# Changing an antibody Fv against a Hamiltosporidium HTH cro/C1-type domain-containing protein

The target is an HTH cro/C1-type domain-containing protein from Hamiltosporidium, possibly a single domain of it.

Target sequence: MPSDFDTKKVVLTKKIPSKPKEIKEEGETEKDFVGKEIGRIIAVKREEKKMTQKQLATRISKPSSLVSEWEHGIAVYDDKIADKFEKVLGIKIKRSNNRK

Starting Fv, numbered sequentially along each chain: VH: EVQLQESGPSLVKPSQTLSLTCSVTGDSDDSDHWSWIRKFPGNKLEYMGYITDTGRTRYHPSLKSRISITRDTSKNQYYLQLNSVTTEDTATYYCASMSLEVWGAGTTVTVSS VL: DIVLTQSPATLSVTPGDSVSLSCRASQSVSSNLHWYQQKSHESPRLLIKYASTLHSGIPSRFSGSGSGTDFTLSINSVETEDFGMYFCQQDNHFPSTFGGGTKLEIK

Folding the sequences together gives this model.
Amino acid sequence: MPSDFDTKKVVLTKKIPSKPKEIKEEGETEKDFVGKEIGRIIAVKREEKKMTQKQLATRISKPSSLVSEWEHGIAVYDDKIADKFEKVLGIKIKRSNNRK
Amino acid sequence: EVQLQESGPSLVKPSQTLSLTCSVTGDSDDSDHWSWIRKFPGNKLEYMGYITDTGRTRYHPSLKSRISITRDTSKNQYYLQLNSVTTEDTATYYCASMSLEVWGAGTTVTVSS
Amino acid sequence: DIVLTQSPATLSVTPGDSVSLSCRASQSVSSNLHWYQQKSHESPRLLIKYASTLHSGIPSRFSGSGSGTDFTLSINSVETEDFGMYFCQQDNHFPSTFGGGTKLEIK
């Protein structure tokens, strides 16, 4: 196997800068993330309708990555996008002012 | 129809950096985010972290000081870098979709003098 | 981190028996609990997602139940290909965590 001095190959890989947002500062207003409950409801209903995330994304005119982020609960909540999911999937989504 | 395959060294010495590559092939109707998971001797599984298709990452708190997950979108490859390894990092390493529905075959890495 | 405790650690059964595997979470994970099978020298295979939703291509003899902290995977009439390790995984709290596994083995 390659030796421990083979780190040059790893160093030569150009990284796309990533900006993790793992920790919020104390005292900030609560960010209104989608969360796991809404994400699960979307994922379960989409699969019940035999739809892929790409197909759902097309139906709401959004990228597939946005659907994935909503289903994993890591997207920032947006009422207009929630409206699109409700219309296409026939579900109810709790609005931001009721999500505490 | 997505296939994942891990590659990298099978033996790494203590204090060195473990570097693994996840190569993604095939076509998927789903856009996805990629995760790294490892399985220790004794069958204990640990979720290490993820990278989104826009480059956002999140890491297991116990690994945060020494883990890096990066990507090269032109090659459809995703990378795990784990610094300052010890024998406790000996494990089988998997890449997987974030939903953990699709897993690579796994690659066993031994950390030993 | 959320601890998932699986029991029993080992189940020895004869093909045709029906079994239940338990997974208990240290705090509520709602229904964000998933079940995997892993056979020797293979990667994990998703069986059940969101506590009770059977994954595509998985035989209907597998079923899941529970919410909150107590979850069960059931296998009606175990077949010879079912022997191996079974893990639960929660995805409600980061980091995601796994149970210690239940080994299903032939008696």

All structures and outcomes here come from computation, and none reflects a measured affinity.

## The VL loops at target Arg40

The first step makes the change S31L in VL CDR-L1, and the calculation favors it over the starting design. VL Ser31 rests against Arg40 in a helix of the target, and leucine keeps that partner as the pose shifts. Arginine has a long hydrocarbon stem beneath its charged tip, and a larger nonpolar side chain probably covers that stem better than serine can. This design becomes the incumbent, the best so far and the basis for further changes.

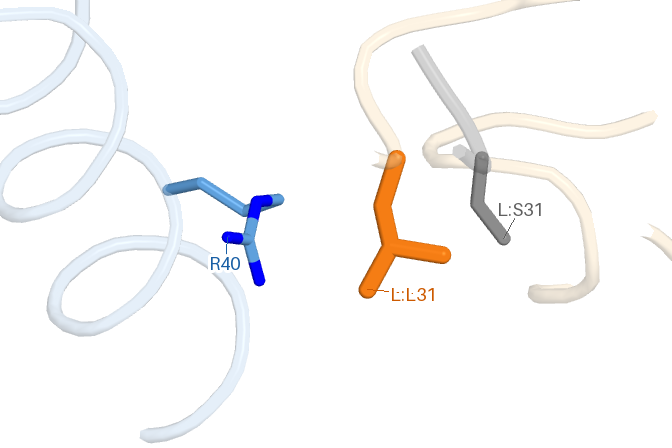
VL S31L beside target Arg40, with the old side chain in gray, the new one in orange and target residues in blue. Dashes in these pictures mark polar contacts in a single prediction; the discussion ignores those that don't recur across predictions.

Y50R, in VL CDR-L2, is disfavored. VL Tyr50 lies across target Arg40, Ala43 and Val44. Arginine still reaches Arg40 and Val44 and adds a salt bridge to target Glu47, but leaves Ala43. In the shifted pose, VL Asp91 also gains a salt bridge to target Lys36, and VH Glu101 is no longer near the like charge of Glu47.

These electrostatic gains are not enough. A likely reading is that this patch suits a broad aromatic ring better than a flexible, positive side chain next to the target's own arginine. VL Tyr50 stays.

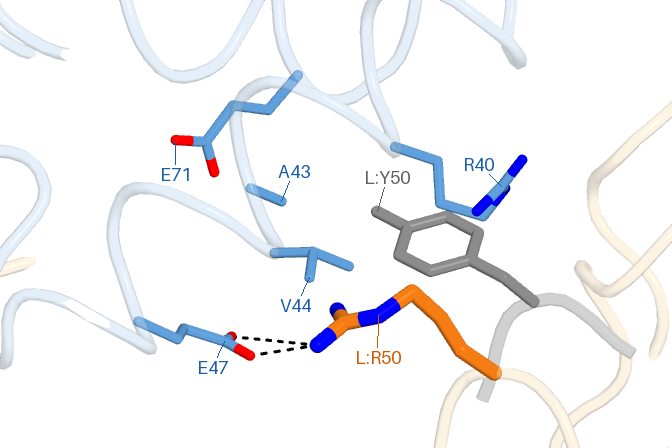
VL Y50R with target Arg40, Ala43, Val44, Glu47 and Glu71.

## CDR-H1, CDR-H2 and the neighboring VL loops

With Y59L in VH CDR-H2, the calculation shows no preference. Neither tyrosine nor leucine holds a consistent contact with the target. Although the pose moves, the change has no interaction to strengthen or spoil, and the incumbent stands.

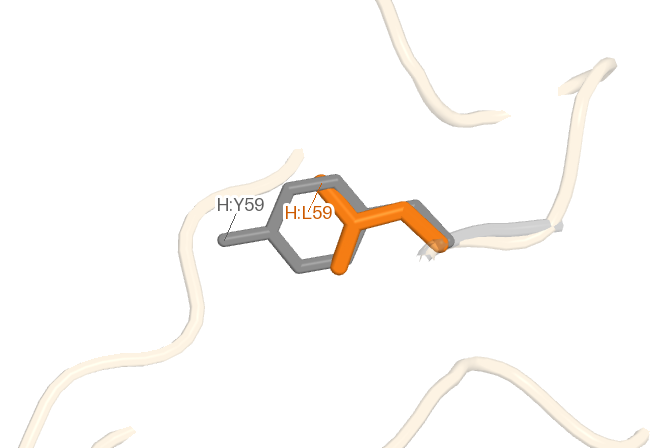
VH Y59L, with the old binder laid onto the new pose and no target residue near enough to draw.

S31Q in VH CDR-H1 also comes out level with the incumbent. VH Ser31 hydrogen-bonds to target Ser68, whereas the longer glutamine only grazes target Gln53 in an adjusted pose. The bond disappears at no evident cost, which suggests that the interface does not depend on it. The change is not kept.

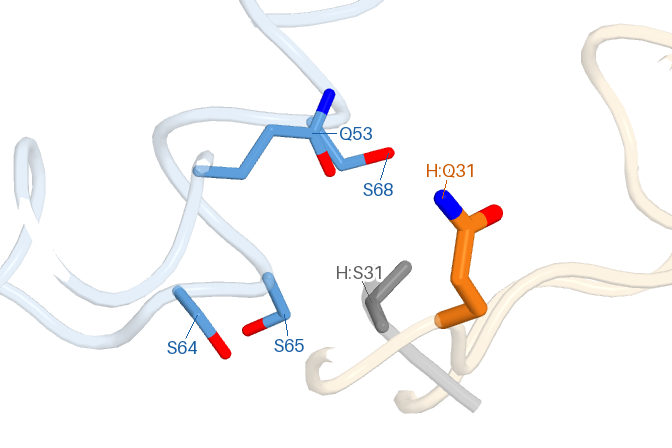
VH S31Q among target Gln53, Ser64, Ser65 and Ser68.

The next step, N32E in VL CDR-L1, is neither favored nor disfavored. VL Asn32 forms a hydrogen bond with target Arg40. Glutamate replaces it with a salt bridge and lies against both Arg40 and target Lys36. As the pose shifts, VL Asp91 gains a salt bridge to Lys36, while VH His33 loses contact with target Ser65.

An acid looks like a natural match for two basic residues. Charged groups must shed water to pair, however, and that cost may cancel the advantage over an existing hydrogen bond. The asparagine remains.

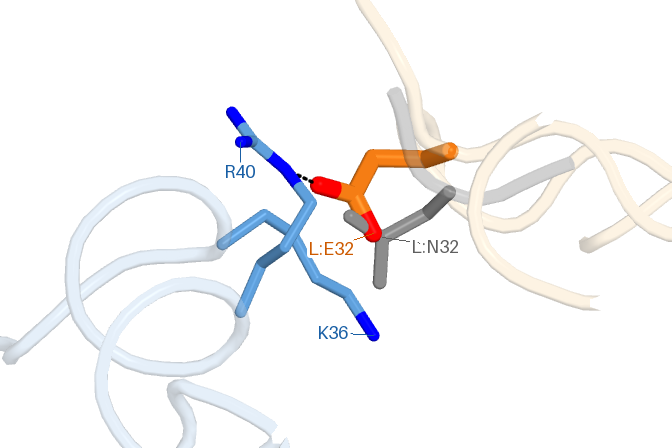
VL N32E with target Lys36 and Arg40.

Combining D29N in VH CDR-H1 with F94Y in VL CDR-L3 makes no appreciable difference. The pose shifts and VH residue 29 stops touching target Thr52, but it keeps its backbone-to-backbone hydrogen bond with target Lys54. Such a bond needs no particular side chain, which may explain the tolerance. VL residue 94 has no stable target contact with either ring. Neither change is carried forward.

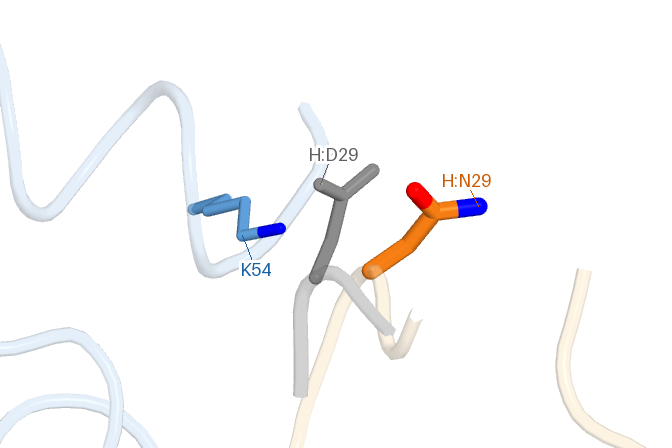
VH D29N near target Lys54, with the old binder laid onto the new pose.

The calculation is similarly indifferent to Y50F in VH CDR-H2. VH Tyr50 sits against Ile74 in a target loop, and phenylalanine keeps that contact while adding target Ile23. In the altered pose, VH Ile51 meets target Pro20, VH Arg56 meets Ile23, and VH Thr57 makes a backbone hydrogen bond with target Lys21. Meanwhile VH His33 leaves target Ser65 and VH Met98 leaves Ile74.

The ring seems sufficient for contact with Ile74, but the new interactions toward the target's N-terminus bring no net gain. The incumbent keeps its tyrosine.

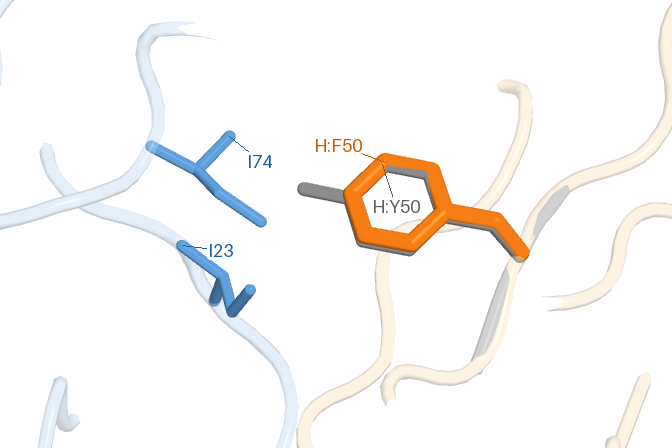
VH Y50F with target Ile23 and Ile74, the old binder laid onto the new pose.

S30A in VL CDR-L1 leaves the assessment essentially unchanged. Serine and alanine both just brush target Arg40, though the pose moves. The hydroxyl appears to contribute little in this design, and the change is set aside.

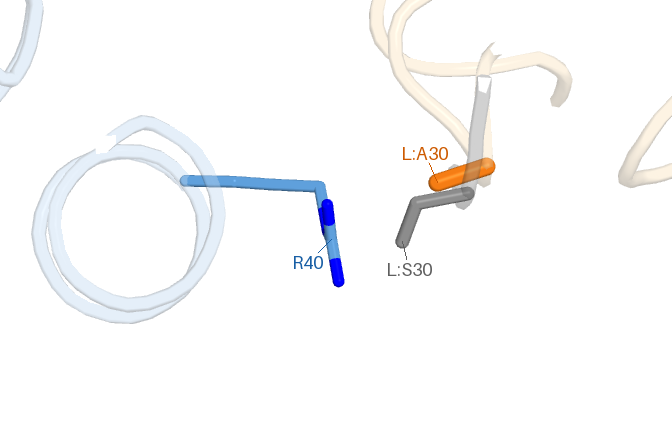
VL S30A beside target Arg40.

## Loops facing target Lys36, Arg40 and Val44

Pairing S31A in VH CDR-H1 with D91G in VL CDR-L3 is strongly disfavored. In the incumbent, VH Ser31 hydrogen-bonds to target Ser68, and VL Asp91 uses its backbone to bond with target Lys36. The variant yields no reliable model of the complex, so its contacts cannot be described.

Since VH S31Q gives up the Ser68 bond without penalty, suspicion leans toward VL D91G. Glycine removes a negative charge near Lys36 and could loosen the loop that presents the backbone bond. Neither change is tested alone, so this remains an inference. Both are rejected.

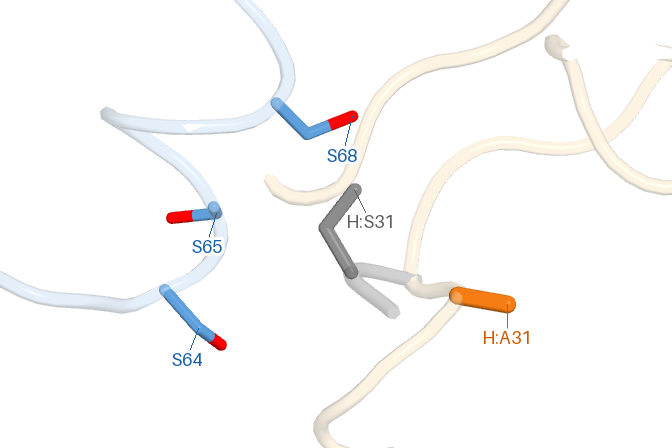
VH S31A with target Ser64, Ser65 and Ser68, the variant laid onto the earlier design's pose.

For T52A in VH CDR-H2 together with S30W in VL CDR-L1, the calculation again comes down heavily against the variant. VH residue 52 only skims target Glu69 and Ile74, before and after. At VL position 30, tryptophan turns a marginal contact with target Arg40 into packing against both Arg40 and target Glu37. The pose shifts, and VH His33 loses target Ser65.

The contacts do not readily explain so large a drop. The bulky ring may disturb how the Fv sits, or the threonine may help shape CDR-H2, and this step cannot separate the two. The incumbent is retained.

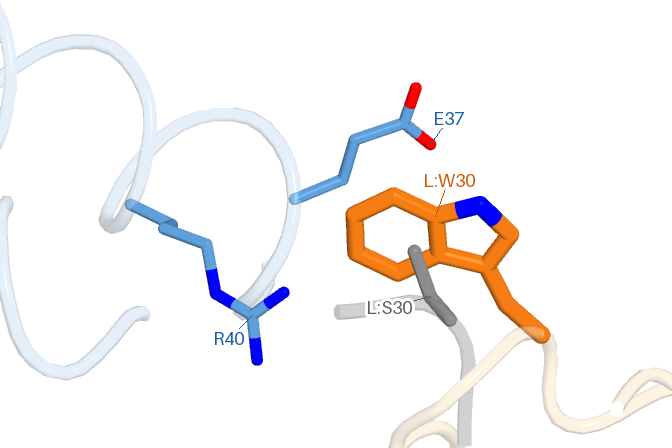
VL S30W with target Glu37 and Arg40.

T53I in VL CDR-L2 is favored by the calculation. VL Thr53 makes only glancing contact with target Glu47, while isoleucine settles against target Val44 in a shifted pose. Both residues branch at the beta carbon, but isoleucine is longer and has no hydroxyl. It plausibly extends the nonpolar cover that VL Tyr50 gives this helix face.

VH His33 loses target Ser65 here too, so that loss need not be harmful. The new incumbent carries VL S31L/T53I.

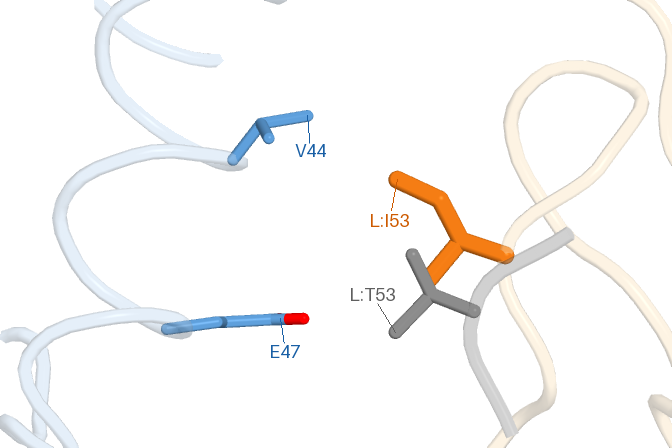
VL T53I with target Val44 and Glu47.

## The VH loops, from target Lys54 to Ile74

D29Q/E101D, in VH CDR-H1 and CDR-H3 respectively, is a tie with the incumbent. VH Asp29 now hardly reaches target Lys54, whereas glutamine contacts target Thr52 and makes the backbone hydrogen bond with Lys54. Shortening VH Glu101 to aspartate takes its negative charge away from target Glu47. Elsewhere, VH Met98 loses target Ile74. The added bond and reduced repulsion look helpful, but the combination shows no net benefit and is dropped.

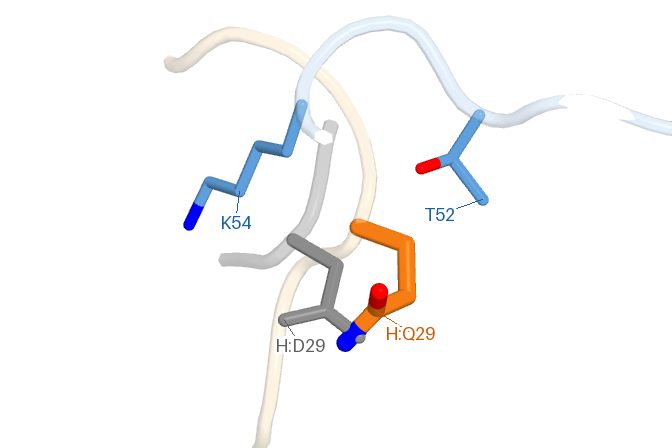
VH D29Q with target Thr52 and Lys54.

On its own, VH D29E is also neutral in the calculation. The extra methylene turns a faint contact with target Lys54 into packing, without a salt bridge. Asparagine, glutamine and glutamate have each appeared here in designs that match the incumbent, suggesting a permissive position. VH Asp29 stays.

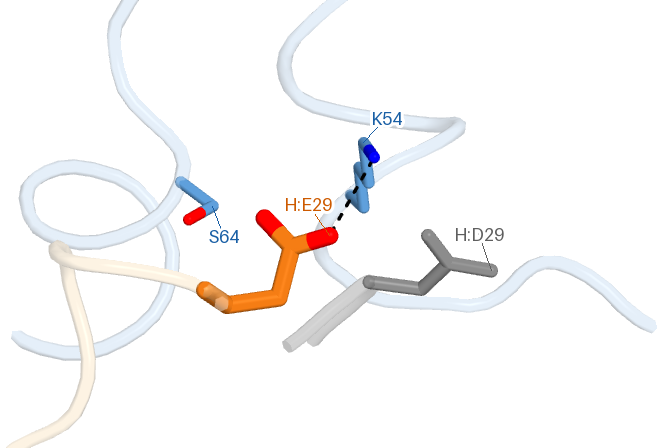
VH D29E with target Lys54 and Ser64, the old binder laid onto the new pose.

The calculation favors H33I/L100G, which changes VH CDR-H1 and CDR-H3 together. VH His33 hydrogen-bonds to target Ser68 and lies against target Glu69 and His72. Isoleucine cannot make that bond, but it packs against all of these residues and reaches target Ile74. VH residue 100 has no lasting target contact as either leucine or glycine.

The pose shifts, and VH Asp32 takes over hydrogen bonding to Ser68. VH Thr52 comes to rest on Glu69 and VL Ser30 bonds to target Arg40, while VH Met98 lets go of Ile74. A nonpolar fit for VH Ile33, with a neighbor supplying the polar bond, is an appealing explanation. Glycine could also act indirectly by changing the shape of CDR-H3, so the credit belongs to the pair. Both changes join the incumbent.

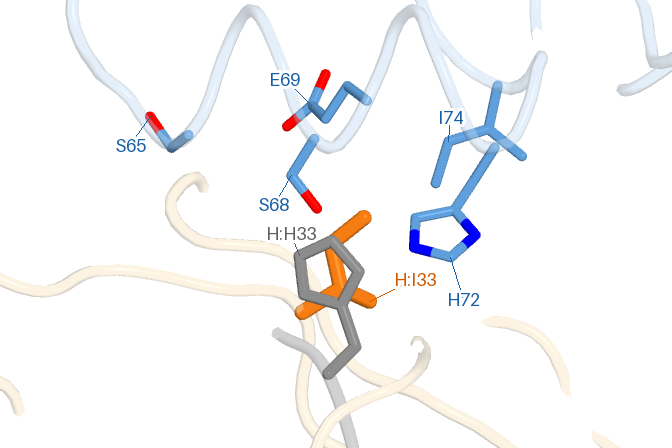
VH H33I with target Ser65, Ser68, Glu69, His72 and Ile74.

VH S31G, back in CDR-H1, tips the calculation neither way. In the current incumbent, VH Ser31 hydrogen-bonds to target Ser64 and to the backbone of target Ser65, against which it also packs. Glycine has only a backbone-to-backbone bond with Ser65, and the shifted pose loses a salt bridge between VH Asp29 and target Lys54. As with glutamine earlier, the serine's interactions appear replaceable. The change offers no advantage and is not adopted.

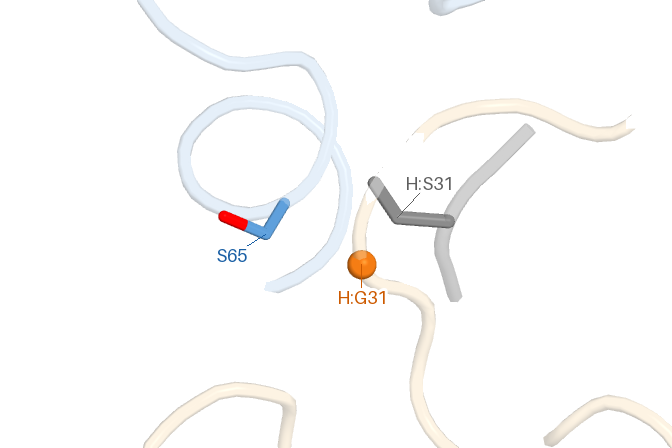
VH S31G near target Ser65, with the old binder laid onto the new pose.

R58K in VH CDR-H2 is likewise judged about equal to the incumbent. The pose moves, but the positive charge is preserved and neither side chain engages the target consistently. VH Arg58 remains.

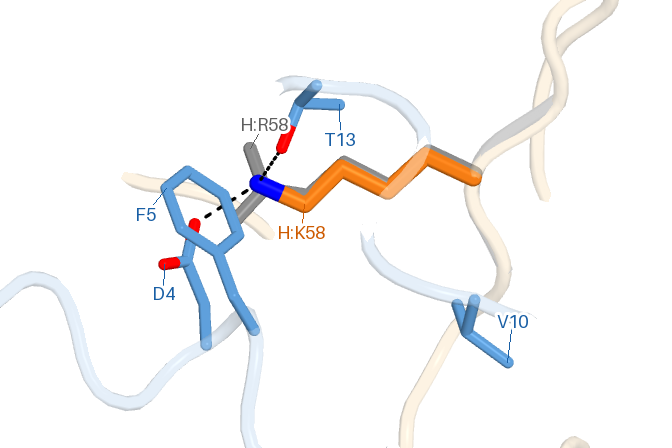
VH R58K with target Asp4, Phe5, Val10 and Thr13, the old binder laid onto the new pose.

## The resulting Fv

The best design overall combines VH H33I/L100G with VL S31L/T53I. The calculation strongly favors it over the starting Fv and models its interface with confidence.

Final sequence: VH: EVQLQESGPSLVKPSQTLSLTCSVTGDSDDSDIWSWIRKFPGNKLEYMGYITDTGRTRYHPSLKSRISITRDTSKNQYYLQLNSVTTEDTATYYCASMSGEVWGAGTTVTVSS VL: DIVLTQSPATLSVTPGDSVSLSCRASQSVSLNLHWYQQKSHESPRLLIKYASILHSGIPSRFSGSGSGTDFTLSINSVETEDFGMYFCQQDNHFPSTFGGGTKLEIK

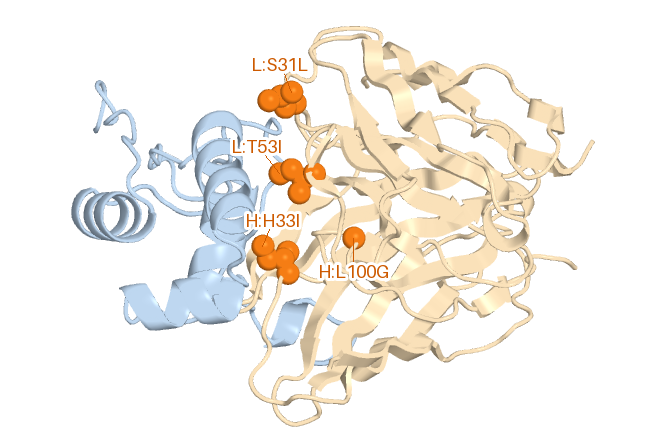
The whole final complex, with the target in pale blue, the binder in pale orange and the side chains that differ from the start as orange spheres.

## What the predictions favor against this target

On the helix face formed by target Arg40, Ala43 and Val44, the predictions favor nonpolar and aromatic cover. The clearest evidence comes from single changes: leucine at VL 31 against Arg40, isoleucine at VL 53 against Val44, and tyrosine over arginine at VL 50. Around them, the final model has VL Ser30 and Asn32 hydrogen-bonding to Arg40, VL Lys49 paired with target Glu47, and the backbone of VL Asp91 bonded to target Lys36.

At target Ser68, Glu69, His72 and Ile74, the favored design places isoleucine at VH 33, tested only alongside glycine at VH 100. A ring at VH 50 covers Ile74, and VH Met98 rests on His72. Polar partners surround this patch: VH Asp32 for Ser68, VH Asp53 for target Ser65 and VH Arg56 for Glu69. VH Asp29 and Asp30 pair with target Lys54. Of these supporting contacts, many are never probed by a change, and VH 29 and 31 appear tolerant.

The predictions argue against trading the VL Tyr50 ring for a positive charge, and against the pairs VH S31A/VL D91G and VH T52A/VL S30W. They show no gain from an added salt bridge at VL 32 or from the changes at VH 58 and 59, which lack stable target contacts. Overall, they favor branched, nonpolar side chains of moderate size on the target's helical patches, with polar partners kept around the edges.